Designing an antibody Fv against the J domain of DnaJ homolog subfamily C member 14

The starting design is an antibody Fv modelled against the helices and loops of the J domain of human DnaJ homolog subfamily C member 14. All structures and binding outcomes here are computational estimates, and none has been measured.

Target: NPFHVLGVEATASDVELKKAYRQLAVMVHPDKNHHPRAEEAFKVLRAAWDIVSNAEKRKEYEMKR

Starting design: VH: EVQLVQSGAEVKKPGSSVKVSCKASGGNFSGSIISWVRQAPGQGLEWMGGILPKFGVPNYAQKFQGRVTITADESTSTAYMELSSLRSEDTAVYYCARLILRALGPLIWGQGTLVTVSS VL: NFMLTQPHSVSESPGKTVTISCTRSSGDIEEYFVYWYQQRPGSAPTTVIYRDDKRPSGVPDRFSGSIDSSSNSASLTISGLKTEDEADYYCQSDDVSEGEEVFGGGTKLTVL

Folding the sequences together gives this model.
Amino acid sequence: NPFHVLGVEATASDVELKKAYRQLAVMVHPDKNHHPRAEEAFKVLRAAWDIVSNAEKRKEYEMKR
Amino acid sequence: EVQLVQSGAEVKKPGSSVKVSCKASGGNFSGSIISWVRQAPGQGLEWMGGILPKFGVPNYAQKFQGRVTITADESTSTAYMELSSLRSEDTAVYYCARLILRALGPLIWGQGTLVTVSS
Amino acid sequence: NFMLTQPHSVSESPGKTVTISCTRSSGDIEEYFVYWYQQRPGSAPTTVIYRDDKRPSGVPDRFSGSIDSSSNSASLTISGLKTEDEADYYCQSDDVSEGEEVFGGGTKLTVL
Repeated sequence: NPFHVLGVEATASDVELKKAYRQLAVMVHPDKNHHPRAEEAFKVLRAAWDIVSNAEKRKEYEMKR
Repeated sequence: EVQLVQSGAEVKKPGSSVKVSCKASGGNFSGSIISWVRQAPGQGLEWMGGILPKFGVPNYAQKFQGRVTITADESTSTAYMELSSLRSEDTAVYYCARLILRALGPLIWGQGTLVTVSS
Repeated sequence: NFMLTQPHSVSESPGKTVTISCTRSSGDIEEYFVYWYQQRPGSAPTTVIYRDDKRPSGVPDRFSGSIDSSSNSASLTISGLKTEDEADYYCQSDDVSEGEEVFGGGTKLTVL
């Protein structure tokens, strides 16, 4: 569930979604965190963001639920 | 009910290390961020770093890079912070704090662990 | 690095309203969540506002948070002040460019 990965409810506003994404990115963004598994964690975070940040992808996910 | 319970107070000599534990009860441990924050006597709150337990990925404040190690054990729902090469200015109360990702929940704080560094 | 600047102290009478500011020195306050913590003497901090303006269960609705993009600041407002509100208050936000969480310097609230 991409909303759970971002720590937000499915009803969250676009602003809240972006802030939630940024908050998690502080922890794992590979530009600043060189831990071997940071890139793996960031990919999971980014995949969730890609689903919820695109209105059509978000609708498709919500319809499949 | 969500709680964070930290290990007891410690007295250390300069040059040694300390490892503080933070056990979470209730809630989803792997679905959280565990942050470590310290407070020197009479001073404000200072972020040291944190960890995403699900991935085992720590993130450290630049000031502490090289001296701090943060780990998590999902099987015991416990996070650890180890600070090495202790100095007198490391005397502080060390807090763990937990942000529960899924619930949009507030940061929940542990009770604090006093670490005193004296020669 | 950015800083979060708070007044060192504020005071106000019971029943009145106080606002504690938290001004971000660089980057935009509106791009990251702001959290507010209360710390009574001898105690661990507790969260009174999370994600800009949300109250945890058990925090009275007289506590509110807000963001003012034009002044690049966040505010904690406490109405109907009670003597039990006397505490230190800290704001906190993030900096992806530095990969760090940052706390404000803290504000001592006195209720007289």

Binder residues carry H: for the heavy chain or L: for the light chain, numbered sequentially along each; target residues have no prefix.

The heavy chain supplies a mostly nonpolar surface. H:I33, H:L52 and H:L101 together cover L24, M27 and V28, while H:F55 and H:V57 of CDR-H2 reach the helix bearing R37, A38, A41 and V44. The light chain meets a more polar face: L:F33 lies across E16, K19 and A20, flanked by salt bridges from L:D52 to K19 and L:K54 to E16. CDR-L3 sits by V26 and K32. Each variant is built on the current lead, initially this design, and compared with it.

1. L:R51Y/L:K54H/L:D95Y is predicted to weaken binding. In CDR-L2, the arginine's hydrogen bond to the G7 backbone disappears, and the shorter, mostly neutral histidine only grazes E16, where lysine formed a salt bridge. L:Y95 makes no lasting contact. The lost polar links are a plausible cause.

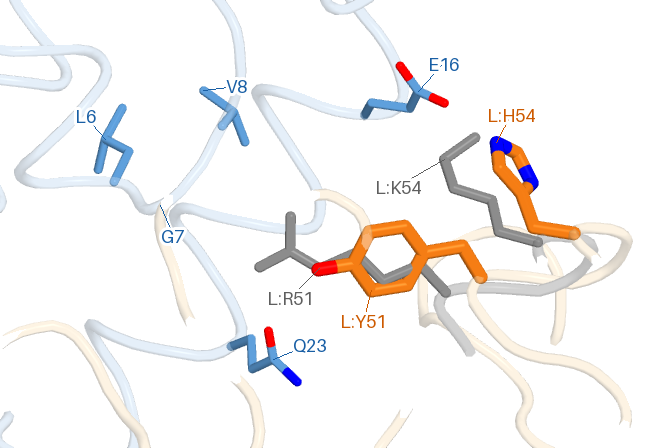
L:R51Y and L:K54H near G7, V8 and E16, with old side chains in gray, new ones in orange and target residues in blue. Throughout, dashed lines are the polar contacts of just the one model drawn; the description keeps to bonds found in a majority of the models.

2. With H:V57Y/L:Y35T/L:K54Q, computed binding goes down sharply. The complex cannot be modelled reliably, so only the old contacts offer clues. H:V57 fits among V28, H35, R37 and A38, where tyrosine may be too large. Threonine may fall short of Q23, the hydrogen-bond partner of L:Y35, and glutamine has no charge to pair with E16.

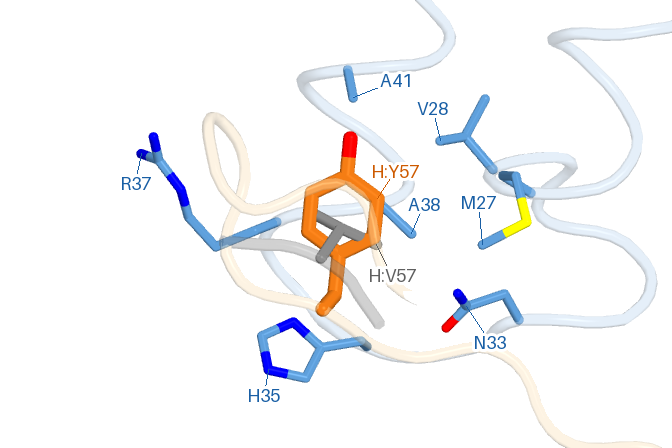
H:V57Y with V28, H35, R37 and A38.

3. H:L99M/L:E31D/L:V96D ranks about the same and is not kept. In CDR-L1, L:D31 preserves the glutamate's contacts with R22 and adds a salt bridge. However, L:D96 gives up the valine's packing against R22 and V26, so gain and loss may cancel. H:M99, like the leucine, hardly reaches Q23.

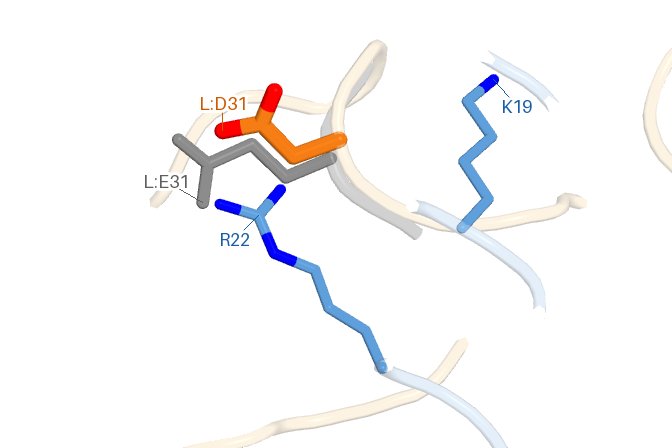
L:E31D beside K19 and R22.

4. H:G105A/L:Y32F/L:G99F comes out ahead in the prediction and becomes the current lead. Where glycine left CDR-L3 only brushing the target, L:F99 lies against V26, H29, D31 and K32 and makes a backbone hydrogen bond to K32. H:N59, H:Y60 and L:E98 also gain bonds to K32, while L:V96 and L:S97 lose contacts. L:F32 still rests on R22, and H:A105 stays off the target. The added ring is the most visible change, but it cannot be credited alone.

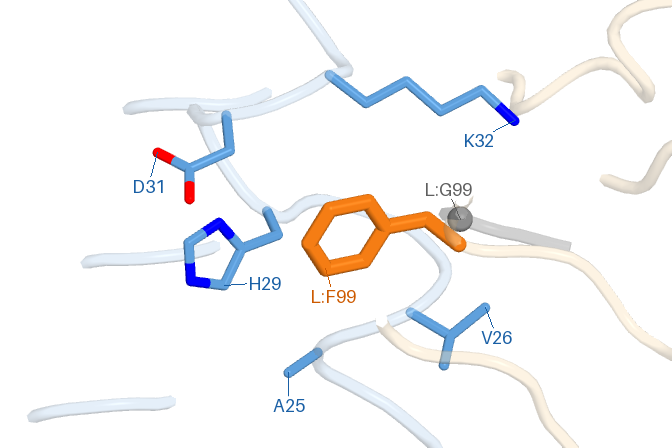
L:G99F with V26, H29, D31 and K32.

5. H:I33Y/H:L101N/L:F33D is predicted to destabilize the complex greatly. Both heavy-chain positions let go of L24: the tyrosine keeps only M27, and the asparagine turns toward H4 and G7. L:D33 loses the ring's packing across E16, K19 and A20 and puts a negative charge in the neighborhood of E16. Uncovering two patches at once probably explains the drop.

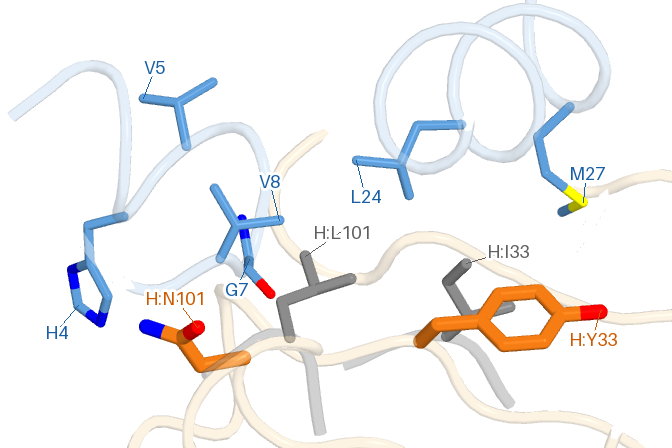
H:L101N and H:I33Y with H4, G7, L24 and M27.

6. H:I33L/H:L52Y/L:R51H leaves computed binding essentially level, and the current lead stands. H:L33 holds M27 but not L24, H:Y52 trades M27 and V28 for A41, and L:H51 loses the bond to the G7 backbone. New CDR-H3 packing on V5, G7 and Q23 may compensate.

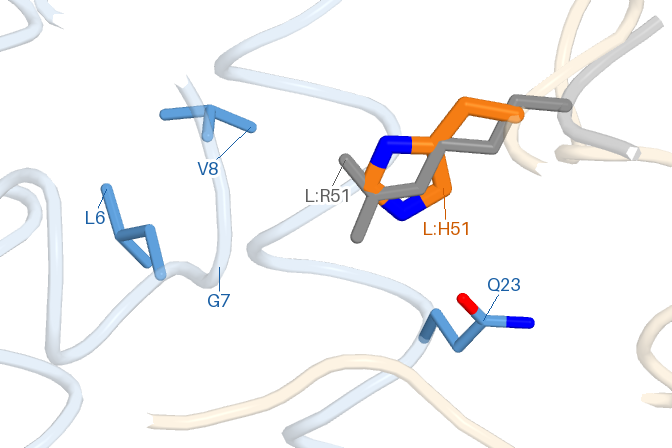
L:R51H near G7, V8 and Q23.

7. H:G56L/H:N59L/L:F99L ranks far worse. The amide of H:N59 in CDR-H2 hydrogen-bonds to K32 and the V26 backbone; leucine touches V26 and M27 but can replace neither bond. L:L99 no longer reaches H29 or D31, and H:L56 only skims H35. A likely reading is that this partly polar site needs more than nonpolar contact.

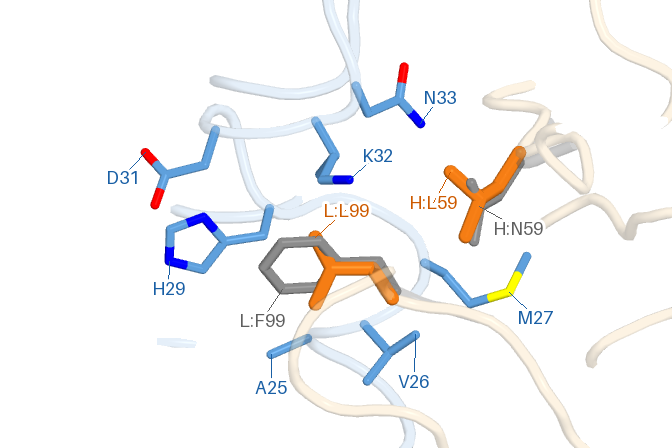
L:F99L and H:N59L with V26, M27, H29, D31 and K32.

8. Computed binding goes down steeply for H:F55Y/H:R102N/L:F99V. H:Y55 retains A41 and the backbone bond to R37 but loses E40 and V44, perhaps because its hydroxyl fits poorly there. L:V99 covers only V26 and K32, and the nearby hydrogen bonds from H:N59 and H:Y60 vanish. H:N102 preserves the arginine's contacts with H4, making it the least obvious suspect.

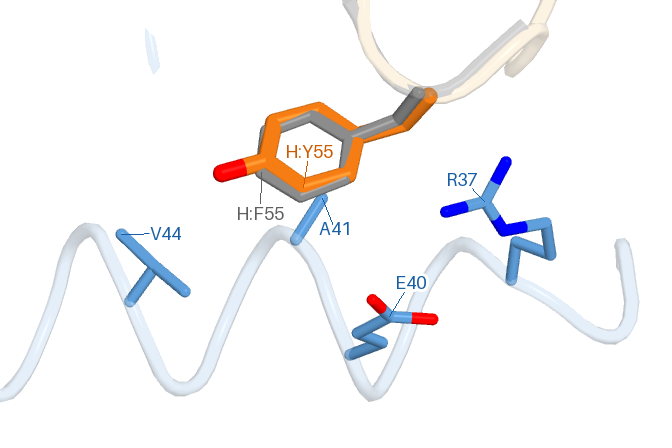
H:F55Y against R37, E40, A41 and V44.

9. H:L99M/H:R102V/L:E100A comes out behind in the prediction. In CDR-H3, the short, nonpolar valine loses both the hydrogen bond and the packing that arginine made with H4. H:M99 now meets Q23 and the loop gains backbone bonds to G7, apparently without making up the difference. L:E100 had little contact to lose.

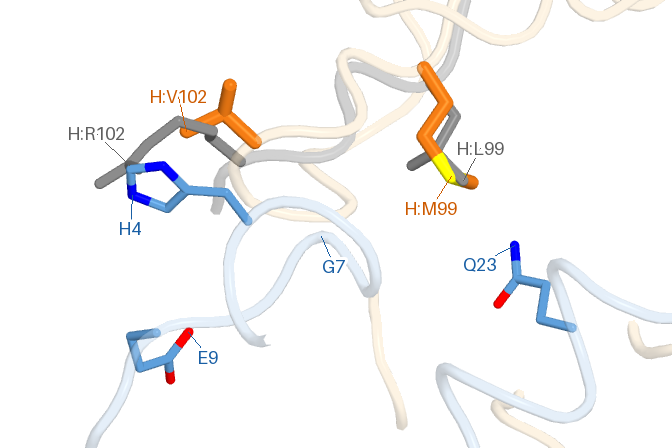
H:R102V and H:L99M with H4, G7, E9 and Q23.

10. H:A103K/L:D52Y/L:E98Y is predicted to weaken binding severely. L:Y52 still hydrogen-bonds to K19 but cannot pair with its charge, and the neighboring salt bridge from L:K54 to E16 also goes. H:K103 remains at the fringe of E9, and L:Y98 keeps the backbone bond to K32. This pattern suggests that charge pairing by CDR-L2 matters.

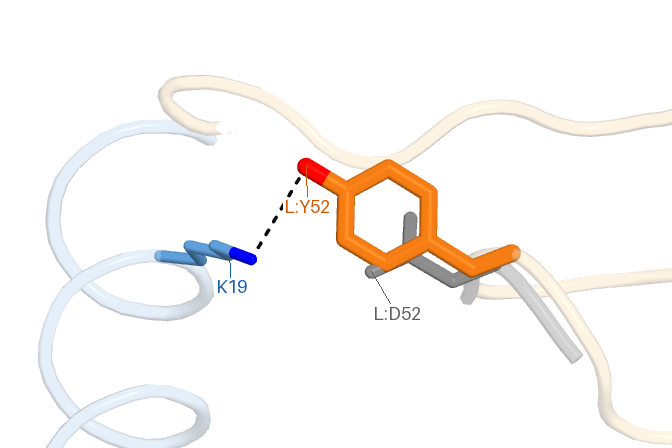
L:D52Y beside K19.

11. H:L107V/L:F32Y/L:F99G ranks level with the current lead and is not adopted. Two mutations from variant 4 are undone here. L:Y32 still meets R22, but glycine forfeits the ring's broad contact; H:V107 stays clear of the target. L:V96 picks up R22 and A25, which may compensate. L:F99 therefore appears dispensable in this setting, despite its extensive contacts.

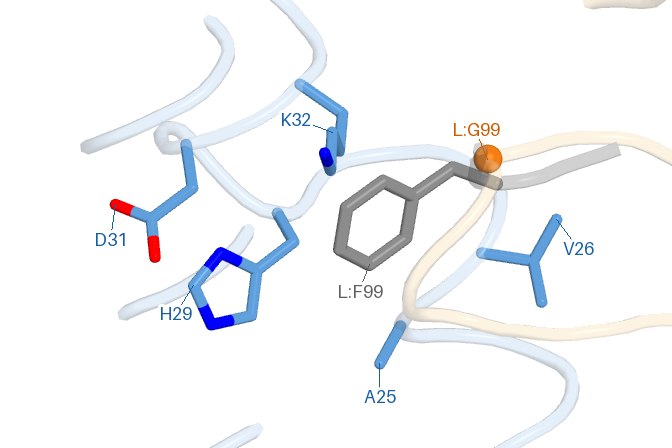
L:F99G with V26, H29, D31 and K32.

12. H:P58T/L:F33E/L:R51Y falls far behind in the prediction. No trustworthy pose emerges, so the new contacts are unknown. The replaced proline rested on H35, and the arginine bonded to the G7 backbone. As in variant 5, an acid replaces the L:F33 ring near E16, which suggests, without isolating it, that negative charge is unwelcome there.

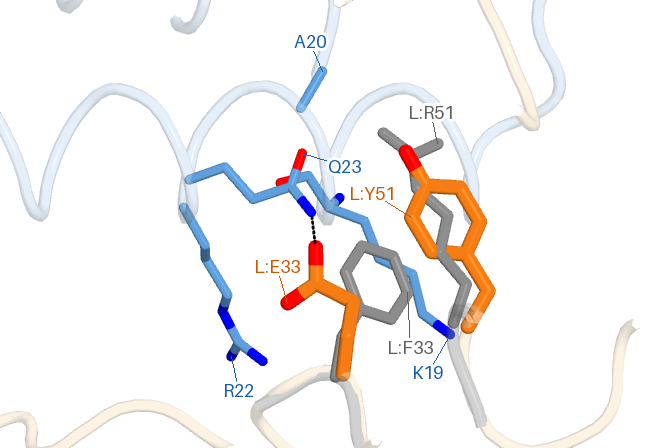
L:F33E and L:R51Y near K19, A20, R22 and Q23, with the old binder laid onto the new pose.

13. For H:R102T/L:E31D/L:F99I, computed binding goes down. Threonine scarcely reaches H4, and L:I99 loses H29 and D31 while H:N59 loses its hydrogen bonds. L:D31 gains a salt bridge to R22 but drops its backbone bond. Leucine, valine and isoleucine replacing L:F99 have now all accompanied losses, though always alongside other mutations.

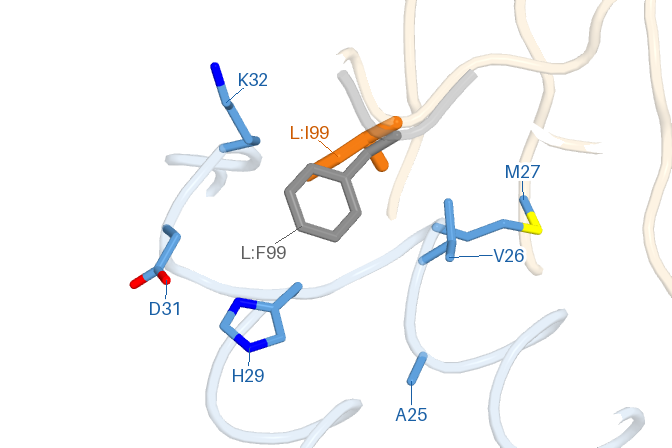
L:F99I with V26, H29, D31 and K32.

14. H:L52D/L:D94S/L:E100Y is predicted to destabilize the complex. H:D52 withdraws from M27 and V28, nonpolar residues that offer a carboxylate nothing in exchange for its water. L:S94 loosens the contact with V26, and L:Y100 adds little. Charge at the nonpolar patch is a reasonable explanation, although contacts with H4, E16 and L24 are also lost elsewhere.

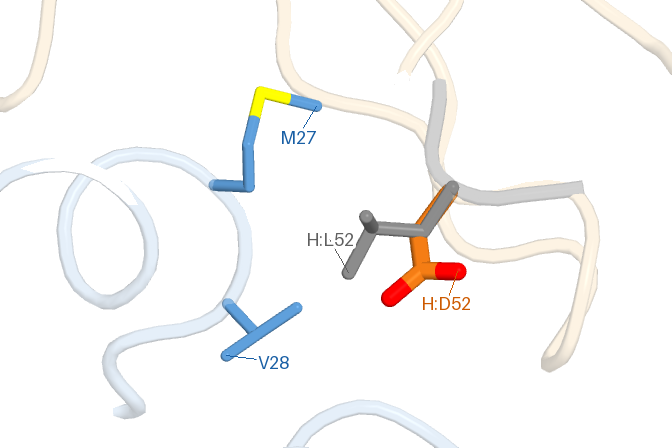
H:L52D next to M27 and V28.

15. L:F32L/L:D94H/L:F99N makes little difference to computed binding, so the current lead stays. L:L32 and L:H94 keep R22 and V26, respectively, and both add Q23. L:N99 covers less surface than the ring but hydrogen-bonds to the backbone of V26 and H29. A small amide seems to offer another way to engage this loop.

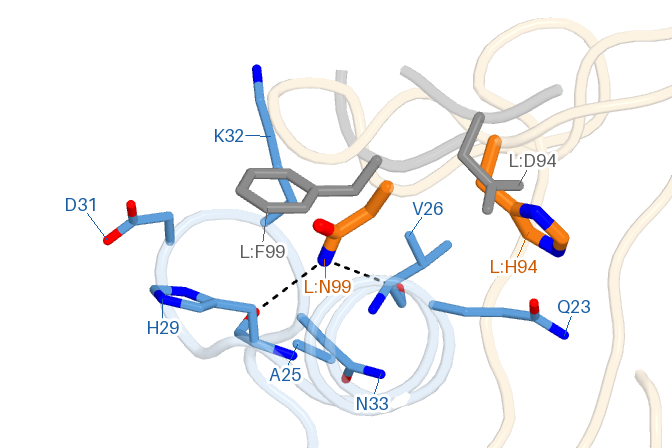
L:F99N and L:D94H with Q23, V26, H29 and K32.

16. H:L52V/H:L101Q/L:F33Y comes out about even in the prediction and is not carried forward. L:Y33 keeps a ring against K19 and A20 and adds a hydrogen bond to the E16 backbone. H:V52 holds only M27, and H:Q101 leaves L24. The contrast with variants 5 and 12 supports a preference for an aromatic residue at L:33.

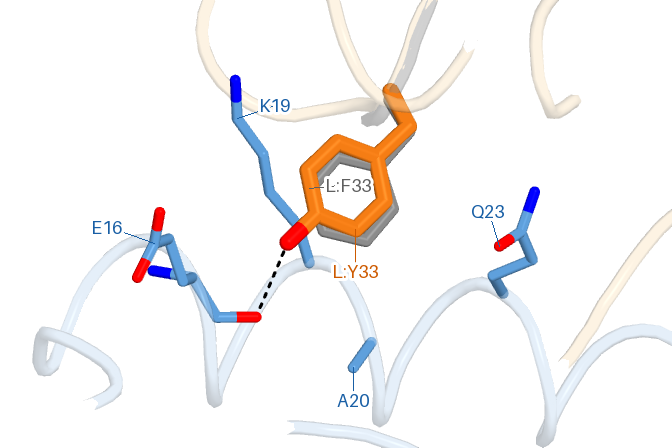
L:F33Y with E16, K19, A20 and Q23.

17. H:G31D/H:A103G/L:E30D is predicted to strengthen binding slightly and becomes the current lead. H:G103 lies loosely along G7, V8 and E9, and H:L101 gains a backbone-to-backbone bond with G7, perhaps helped by glycine's flexibility. L:D30 keeps the backbone bond to K19, while H:D31 has no stable contact here. The contacts give only a tentative account of this small gain.

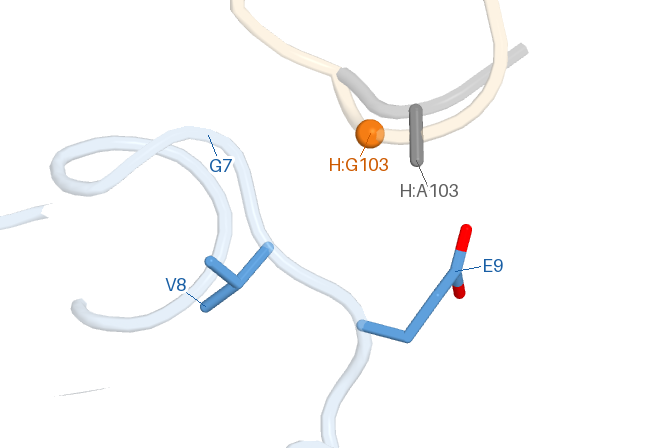
H:A103G alongside G7, V8 and E9.

18. With H:P106N/L:E31D/L:V96D, computed binding goes up slightly, and this variant becomes the current lead. L:D31 adds a salt bridge to R22 and L:F32 gains V26, though the bond from H:L101 to G7 is lost. Neither H:N106 nor L:D96 holds the target. Both light-chain mutations also appeared in variant 3, where L:V96 still had packing to lose; that difference, or H:P106N, may explain the different outcome.

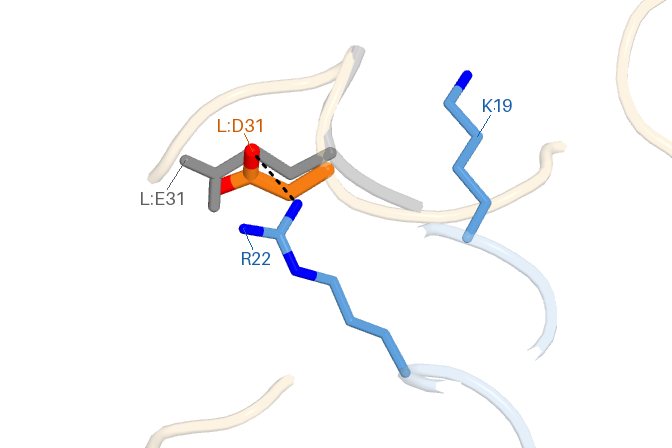
L:E31D with K19 and R22.

Variant 18 is the best design overall. It has a confidently predicted interface and ranks far better than the start, carrying H:G31D/H:A103G/H:G105A/H:P106N and L:E30D/L:E31D/L:Y32F/L:V96D/L:G99F from variants 4, 17 and 18. In its final model, H:D31 also hydrogen-bonds to H4, and L:R51 supplies the salt bridge to E16.

Final design: VH: EVQLVQSGAEVKKPGSSVKVSCKASGGNFSDSIISWVRQAPGQGLEWMGGILPKFGVPNYAQKFQGRVTITADESTSTAYMELSSLRSEDTAVYYCARLILRGLANLIWGQGTLVTVSS VL: NFMLTQPHSVSESPGKTVTISCTRSSGDIDDFFVYWYQQRPGSAPTTVIYRDDKRPSGVPDRFSGSIDSSSNSASLTISGLKTEDEADYYCQSDDDSEFEEVFGGGTKLTVL

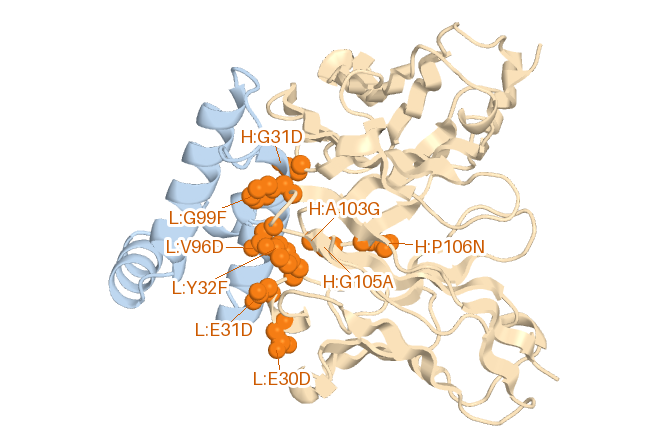
The whole final complex, with the target in pale blue, the binder in pale orange and side chains that differ from the start as orange spheres.

Because every variant combines mutations, what this target wants must be inferred. The predictions favor nonpolar cover over L24, M27, V28, A41 and V44, provided by H:I33, H:L52, H:F55, H:V57 and H:L101. Some reshaping is tolerated, including valine or tyrosine at H:52. On the polar face, they favor an aromatic ring at L:33, tyrosine at L:35 for Q23, and complementary charges: L:D52 for K19, a basic CDR-L2 residue for E16 and, more tentatively, L:D31 for R22.

Around V26 and K32, the predictions favor the amide of H:N59, with phenylalanine at L:99, although asparagine and glycine there occur in variants that rank about as well. Near H4, they favor keeping H:R102. They argue against acids at L:33 or H:52, branched aliphatic residues at L:99, tyrosine at H:55, H:57, L:51 or L:52, and short side chains that lose hold of H4.